The target is a glycosyltransferase family 2 protein from Streptococcus agalactiae.

Target sequence: MEKRILVSIIIPIYNSEAYLKECVQSVLQQTHPLIEVILIDDGSTDNSGGICDNLSQEDNRILVFHKKNGGVSSARNLGLDKSTGEFITFVDSDDFVAPNMIEIMLKNLITENADIAEV

Starting nanobody binder, numbered sequentially along the chain: EVQLVESGGGLVQPGGSLRLSCTASGMKFDTNFMGWYRQAPGNQRELAATIDSKGYADYADSVKGRFTISRDKNTVYLQMNSLKPEDTAVYYCHLEEYYGGRLESDYWGQGTQVTVSS

Modelled complex:
């Protein structure tokens, strides 16, 4: 059953203190139970890094990595390097995601693989 | 130190009902699955029903519409209705606990026999 699939959710972060907590909370509220949330603090100069550290202490599904600022692509690459999930997705730190986002993504991927196997 | 205590098995005629229960003590993590597997003689153990810590249930196709899994915190129940001879098996309670999205530990009950025979 697909509920046993680990999904990595990578969130690159730069100076997002205003939105970060709400974003991460929406990610943690997924109906799919097995997620790892990878927060990449890309050298923030506001309180974003501190918010990341506090969130990781509150939920063991959150991993935090701090790096020198290098832009969103460098943060995404570090997130990929740290990911261990079977599937990977990205979420922007100023976005808010639907509770069933991961569930729908997995159902679509599994349906496509089953159709391919029939051919 | 996790312990699973099962009850509710027995002998029943086809079309009858049984209700299994399993209580887990010593659970450590909020992310977990509880459920019931069954093993008929000569077969591999197979999933019958599972329920996550948020109450979302899944069923094997062979039991859908006849079995209902439910959960009250650390106690899981399996209501088995319209029982058929092919439901005869040892039913095992199972707990999976996750930390950081990965399986940390899993635990099995001792098994309870369900026999459906006329």
């Amino acid at each position: 059953m697909e509920k046993r699939i680990l999904v990595s959710i990578i969130i690159p972060i730069y100076n997002s203190e205003a939105y970060l907590k709400e974003c991460v909370q929406s990610v943690l509220q997924q109906t799919h139970p097995l997620i790892e949330v990878i927060l990449i603090d890309d050298g923030s100069t506001d309180n974003s890094g501190g918010i990341c550290d506090n969130l990781s202490q509150e939920d063991n599904r959150i991993l935090v990595f701090h790096k020198k600022n290098g832009g969103v692509s460098s943060a995404r690459n570090l997130g990929l390097d740290k990911s261990t999930g079977e599937f990977i997705t990205f979420v922007d730190s100023d976005d808010f995601v639907a509770p069933n986002m991961i569930e729908i993504m997995l159902k679509n991927l599994i349906t496509e693989n089953a159709d391919i196997a029939e051919v | 130190e996790v312990q699973l205590v099962e009850s509710g098995g027995g002998l029943v005629q086809p079309g009858g009902s049984l209700r299994l229960s399993c209580t887990a003590s010593g659970m450590k993590f909020d992310t977990n699955f509880m459920g019931w597997y069954r093993q008929a003689p000569g077969n591999q153990r197979e999933l019958a029903a599972t329920i996550d810590s948020k109450g979302y249930a899944d069923y094997a196709d062979s039991v859908k519409g006849r079995f209902t899994i439910s959960r009250d915190k650390n106690t899981v129940y399996l209501q088995m209705n319209s029982l058929k001879p092919e439901d005869t098996a040892v039913y095992y309670c199972h707990l999976e606990e996750y930390y950081g999205g990965r399986l940390e530990s899993d635990y099995w009950g001792q098994g309870t026999q369900v026999t459906v025979s006329s």

All structures and binding outcomes here are computed predictions, not measurements.

## Candidate 1

The binder's Phe29 (CDR1) and Glu104 (CDR3) make no steady contact with the target. What does p.Phe29Tyr + p.Glu104Asp do?

Prediction: Computed binding goes up, and this becomes the working design. Tyr29 grazes target Asn60 and Asp104 makes no lasting contact, which leaves the gain largely unexplained.

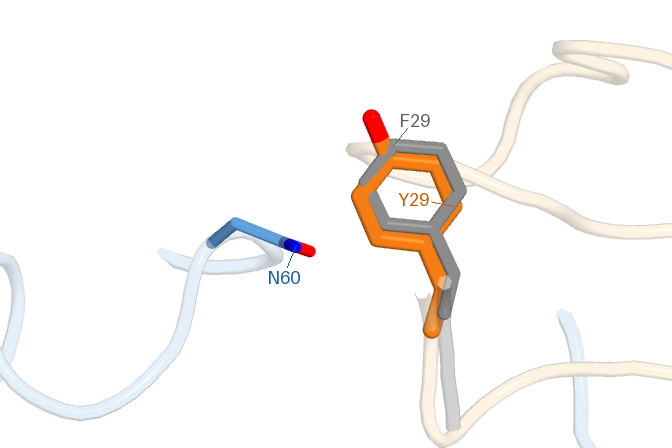
The p.Phe29Tyr edit near Asn60, with the old side chain gray, the new one orange and target residues blue. Each close-up shows one of several predicted models, with close polar atoms joined by dashes; only those that persist from model to model count as bonds in the text.

## Candidate 2

Arg102 in CDR3 hydrogen-bonds to target Thr84. How does p.Arg102His fare?

Prediction: Predicted affinity rises, and the edit is carried forward. His102 keeps the hydrogen bond and also rests against target Leu6, suggesting that a compact polar ring suits this spot. The gain comes even though binder Lys54 now lies near the similarly charged target Arg61.

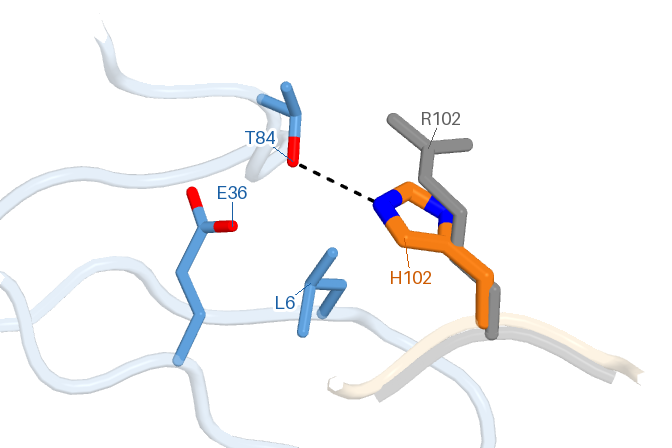
The p.Arg102His edit with target Leu6, Glu36 and Thr84.

## Candidate 3

The backbone of Gly100 in CDR3 hydrogen-bonds to target Asn60. What follows from p.Gly100Glu?

Prediction: Computed binding goes down sharply. Glu100 lies against Asn60, but the backbone bond is gone. The loop may need glycine's flexibility to form it.

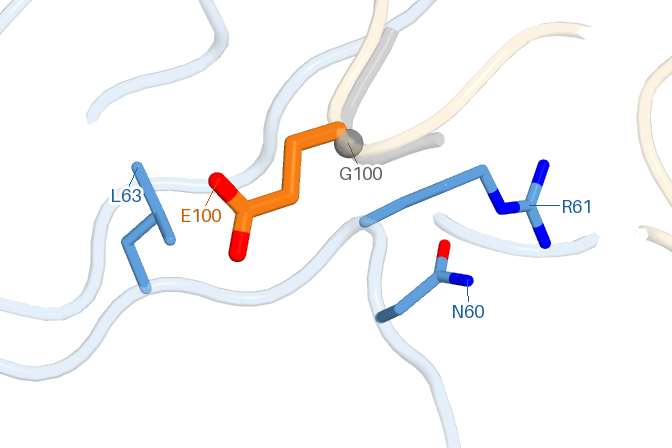
The p.Gly100Glu edit with target Asn60, Arg61 and Leu63.

## Candidate 4

Thr50 in CDR2 only brushes target Met1 and Arg4. What is the effect of p.Thr50Ile?

Prediction: The predicted effect is negative. Ile50 makes fuller contact with both, so the contacts alone do not explain the loss. A larger, nonpolar group may sit poorly beside the charged arginine.

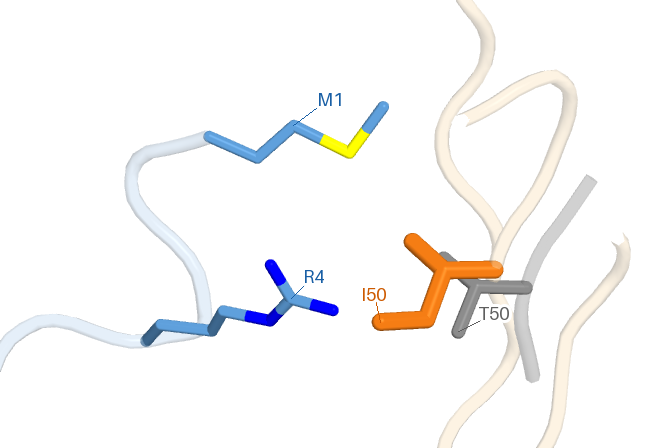
The p.Thr50Ile edit with target Met1 and Arg4.

## Candidate 5

Gly101 in CDR3 lightly touches target Leu6, Leu34 and Ile35. How does p.Gly101Trp compare with the working design?

Prediction: It is expected to be a much weaker binder. Trp101 presses against target Leu6, Glu36, Arg61 and Leu63, while binder His102 loses both its Leu6 contact and its bond to Thr84. The bulky ring probably displaces its neighbor.

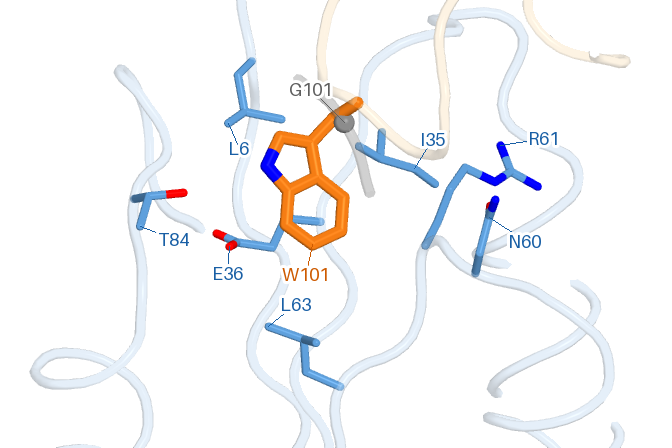
The p.Gly101Trp edit among target Leu6, Ile35, Glu36, Asn60, Arg61, Leu63 and Thr84.

## Candidate 6

Tyr99 in CDR3 lies against target Asn60. What happens with p.Tyr99Asp?

Prediction: Predicted binding is reduced. Asp99 forms its own hydrogen bond to Asn60, but binder Gly100 loses its backbone bond to that residue. The new bond apparently cannot make up for the old one and the ring's contact.

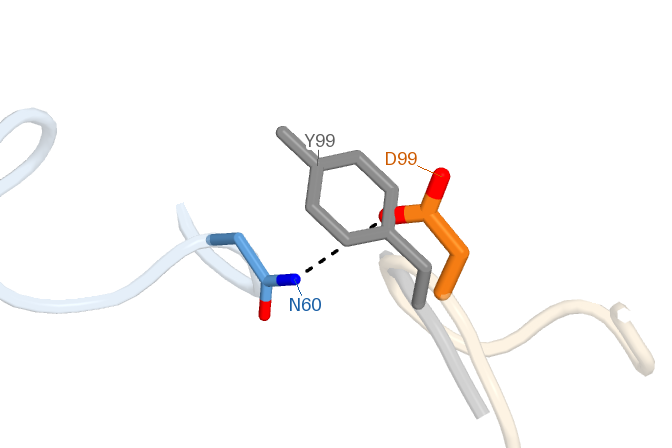
The p.Tyr99Asp edit with target Asn60.

## Candidate 7

Tyr29 in CDR1 grazes target Asn60. What does p.Tyr29Phe, a return to the starting residue, do?

Prediction: Predicted binding is essentially unchanged, and the working design keeps Tyr29. Phe29 grazes Asn60 too, so the hydroxyl seems to matter little. This hints that candidate 1 owed more to Asp104, though that edit is not tested alone.

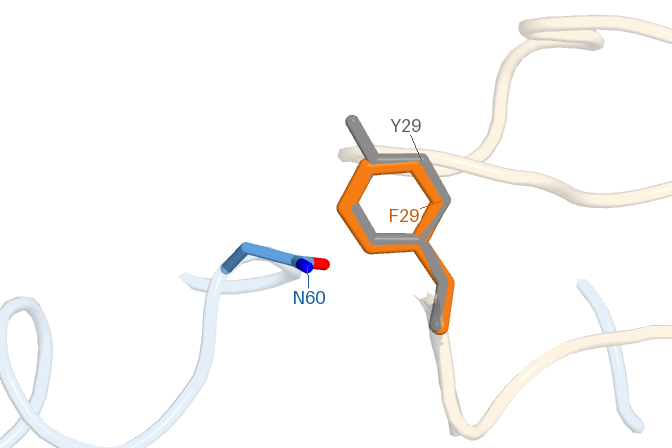
The p.Tyr29Phe edit with target Asn60.

## Candidate 8

His102 in CDR3 touches target Leu6 and hydrogen-bonds to Thr84. Where does p.His102Tyr lead?

Prediction: Predicted affinity falls. Tyr102 keeps both interactions and also rests on Thr84, so the contacts offer no clear cause. Since histidine also outranks arginine here, a shorter side chain may simply fit better.

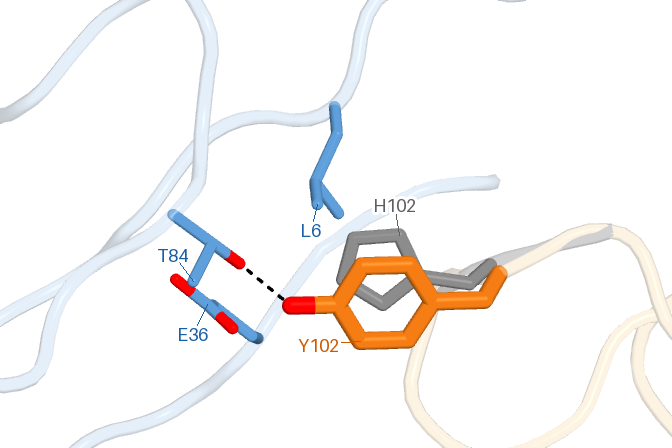
The p.His102Tyr edit with target Leu6, Glu36 and Thr84.

## Candidate 9

Phe33 in CDR1 nestles against target Lys3, Arg4, Pro33 and Leu34, while Tyr99 in CDR3 meets target Asn60. What comes of p.Phe33Leu + p.Tyr99Phe?

Prediction: The predicted effect is strongly negative, and the binder cannot be placed reliably on the target. One edit removes an aromatic ring and the other a hydroxyl, but this candidate cannot separate their effects.

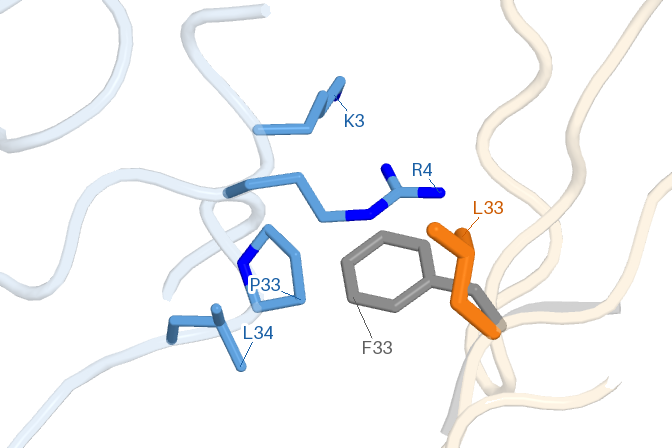
The p.Phe33Leu edit, overlaid on the earlier design's pose, with target Lys3, Arg4, Pro33 and Leu34.

## Candidate 10

Gly100 in CDR3 bonds to target Asn60 through its backbone. How does p.Gly100Leu turn out?

Prediction: Computed binding goes down. Leu100 touches Asn60 without the backbone bond, and binder Tyr99 loses its Asn60 contact. A new salt bridge from binder Asp58 to target Lys3 does not compensate. Charged and nonpolar replacements both lose the bond, suggesting that the loop's shape depends on glycine.

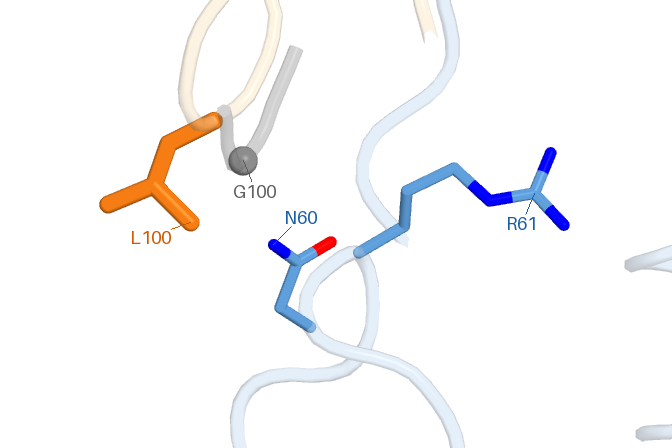
The p.Gly100Leu edit with target Asn60 and Arg61.

## Candidate 11

Phe33 in CDR1 sits against target Lys3, Arg4, Pro33 and Leu34. What does p.Phe33Trp bring?

Prediction: Predicted affinity falls steeply. Trp33 touches the same residues, so no lost partner accounts for the drop. The larger ring may fit this patch less snugly.

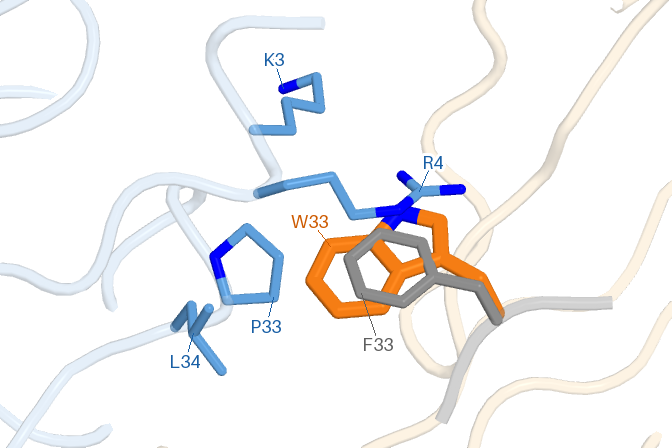
The p.Phe33Trp edit with target Lys3, Arg4, Pro33 and Leu34.

## Candidate 12

Glu96 in CDR3 forms a salt bridge with target Arg4. What is expected of p.Glu96His?

Prediction: Predicted binding is greatly reduced, and the binder's position becomes uncertain. Histidine offers no negative charge to pair with the arginine, which is the likely cause.

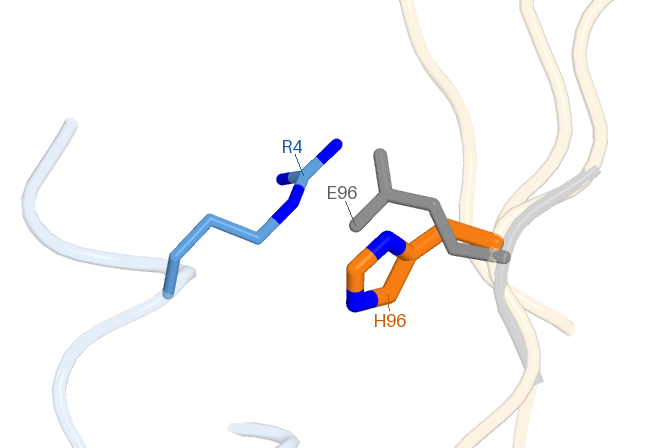
The p.Glu96His edit, overlaid on the earlier design's pose, with target Arg4.

## Candidate 13

Phe33 in CDR1 contacts target Lys3, Arg4, Pro33 and Leu34. What does p.Phe33Leu do alone?

Prediction: Computed binding goes far down, with no dependable docking arrangement. This edit would be enough to account for candidate 9. With leucine and tryptophan both faring badly, the patch seems to favor a flat ring of phenylalanine's size.

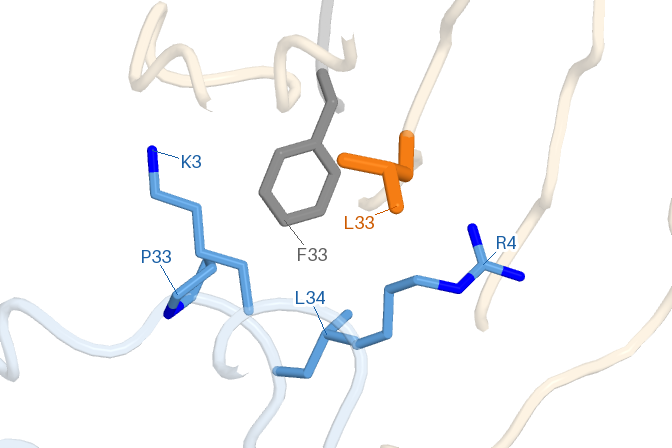
The p.Phe33Leu edit with target Lys3, Arg4, Pro33 and Leu34.

## Candidate 14

Tyr98 in CDR3 rests on target Leu34. How does p.Tyr98Ser perform?

Prediction: A much weaker binder is expected, and its placement is unresolved. Serine is probably too small and polar to cover the leucine as the ring does.

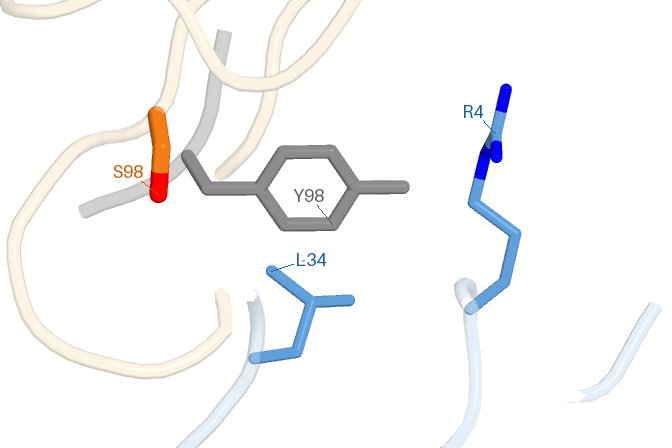
The p.Tyr98Ser edit, overlaid on the earlier design's pose, with target Arg4 and Leu34.

## Candidate 15

With Tyr98 in CDR3 covering target Leu34, what results from p.Tyr98Asn?

Prediction: Predicted affinity again falls a long way, and no trustworthy complex emerges. Asparagine is larger than serine but still polar, so both results point to a need for a broad nonpolar surface against Leu34.

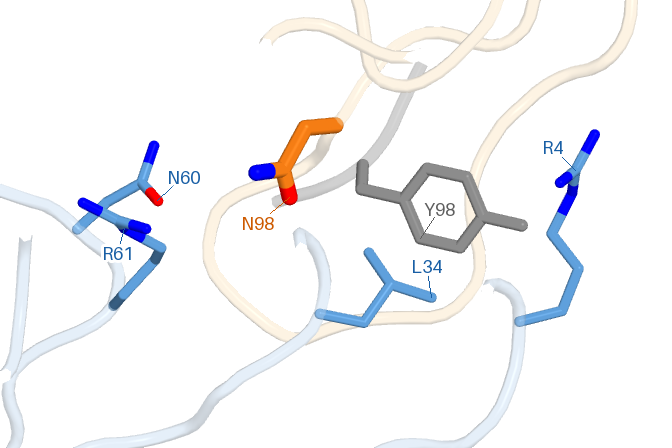
The p.Tyr98Asn edit, overlaid on the earlier design's pose, with target Arg4, Leu34, Asn60 and Arg61.

## Candidate 16

Lys54 in CDR2 hydrogen-bonds to the backbone of target Gln30 and lies near the positive target Arg61. Gly100 in CDR3 bonds to target Asn60. What is the outcome of p.Lys54Asn + p.Gly100Thr?

Prediction: The predicted effect is severely negative, leaving the binder's orientation in doubt. The other Gly100 replacements make threonine a plausible cause, but the contribution of Asn54 is unknown.

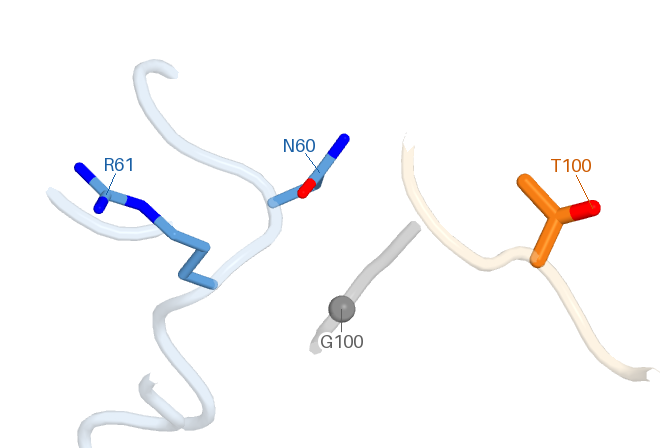
The p.Gly100Thr edit, overlaid on the earlier design's pose, with target Asn60 and Arg61.

## Candidate 17

Tyr56 in CDR2 leans on target Thr31. What happens with p.Tyr56Gly?

Prediction: Predicted binding is improved, and this becomes the working design. Gly56 gives up Thr31 and only skims target Lys3, so added contact is an unlikely explanation. Removing the ring may relieve crowding or let the loop settle more easily.

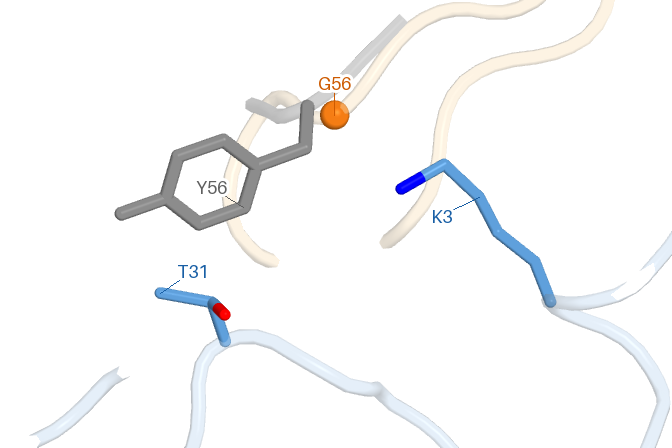
The p.Tyr56Gly edit with target Lys3 and Thr31.

## Candidate 18

Asp52 in CDR2 forms a salt bridge with target Lys3 and touches target Pro33. What does p.Asp52Lys do?

Prediction: Computed binding goes down heavily, and the binder finds no convincing position. Reversing the charge probably turns attraction to Lys3 into repulsion.

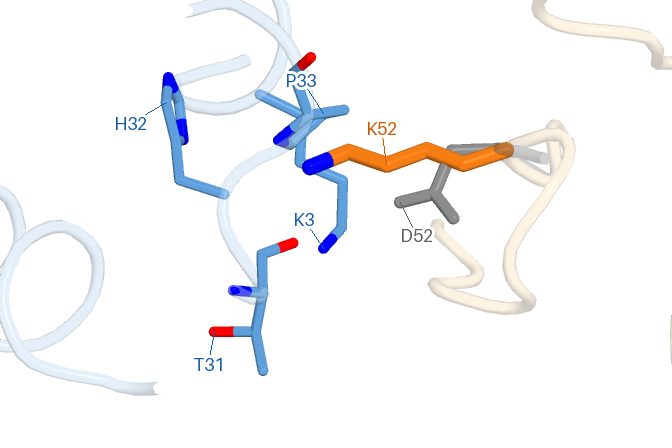
The p.Asp52Lys edit, overlaid on the earlier design's pose, with target Lys3, Thr31, His32 and Pro33.

## Candidate 19

Phe33 in CDR1 meets target Lys3, Arg4, Pro33 and Leu34, and Glu96 in CDR3 pairs with target Arg4. How does p.Phe33Ile + p.Glu96Leu fare?

Prediction: Predicted binding is drastically reduced, and the modelled complex is unreliable. The edits remove both the ring and the negative charge beside Arg4. Earlier candidates suggest either loss could be responsible.

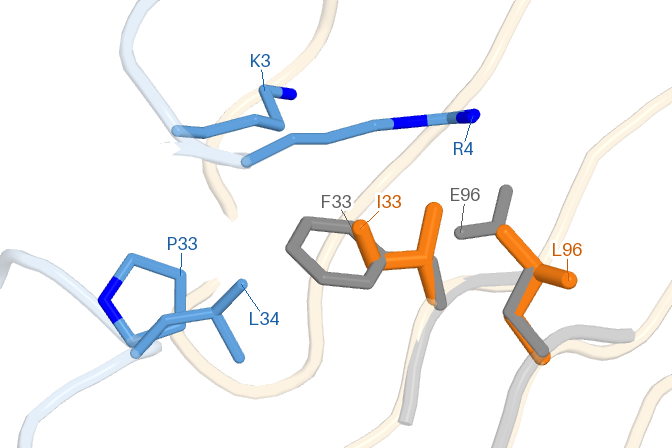
The p.Phe33Ile + p.Glu96Leu edits with target Lys3, Arg4, Pro33 and Leu34.

## What the predictions favor

The best design overall is candidate 17, which carries p.Phe29Tyr + p.Tyr56Gly + p.Arg102His + p.Glu104Asp. It is expected to be a much stronger binder than the starting nanobody, and its interface is modelled with confidence.

Final sequence: EVQLVESGGGLVQPGGSLRLSCTASGMKYDTNFMGWYRQAPGNQRELAATIDSKGGADYADSVKGRFTISRDKNTVYLQMNSLKPEDTAVYYCHLEEYYGGHLDSDYWGQGTQVTVSS

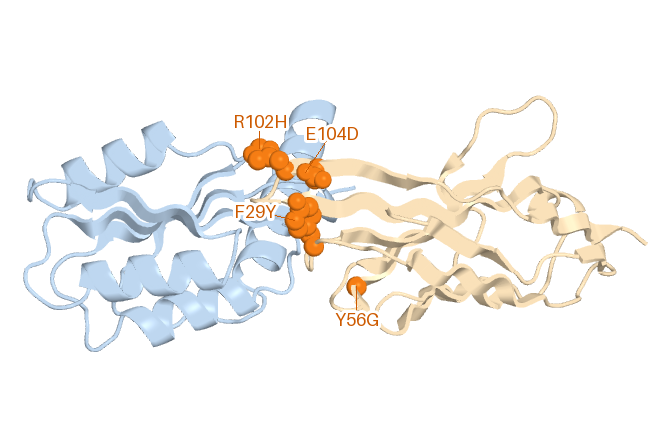
The whole final complex, with the target pale blue, the binder pale orange and side chains that differ from the start as orange spheres.

The predictions favor a binder that meets the target's Lys3, Arg4, Pro33 and Leu34 with acids and aromatic rings. Asp52 and Glu96 pair with the positive charges, Phe33 spans the patch, and Tyr98 covers Leu34. Around them, binder Leu47 and Asp58 touch target Met1, and Lys54 bonds to the backbone of target Gln30, though none of these is tested alone.

Further along CDR3, the favored arrangement has Tyr99 and a flexible Gly100 at target Asn60, a small residue at 101, and a compact histidine at 102 reaching target Leu6 and Thr84. Glycine is preferred to tyrosine at binder position 56, while 29 accepts phenylalanine or tyrosine.

The predictions argue against removing the acids at 52 and 96, resizing Phe33, putting small polar residues at 98 or 99, or adding bulk at 50, 100 or 101. New contacts bring no predicted benefit here when they displace the existing hydrogen bonds of CDR3.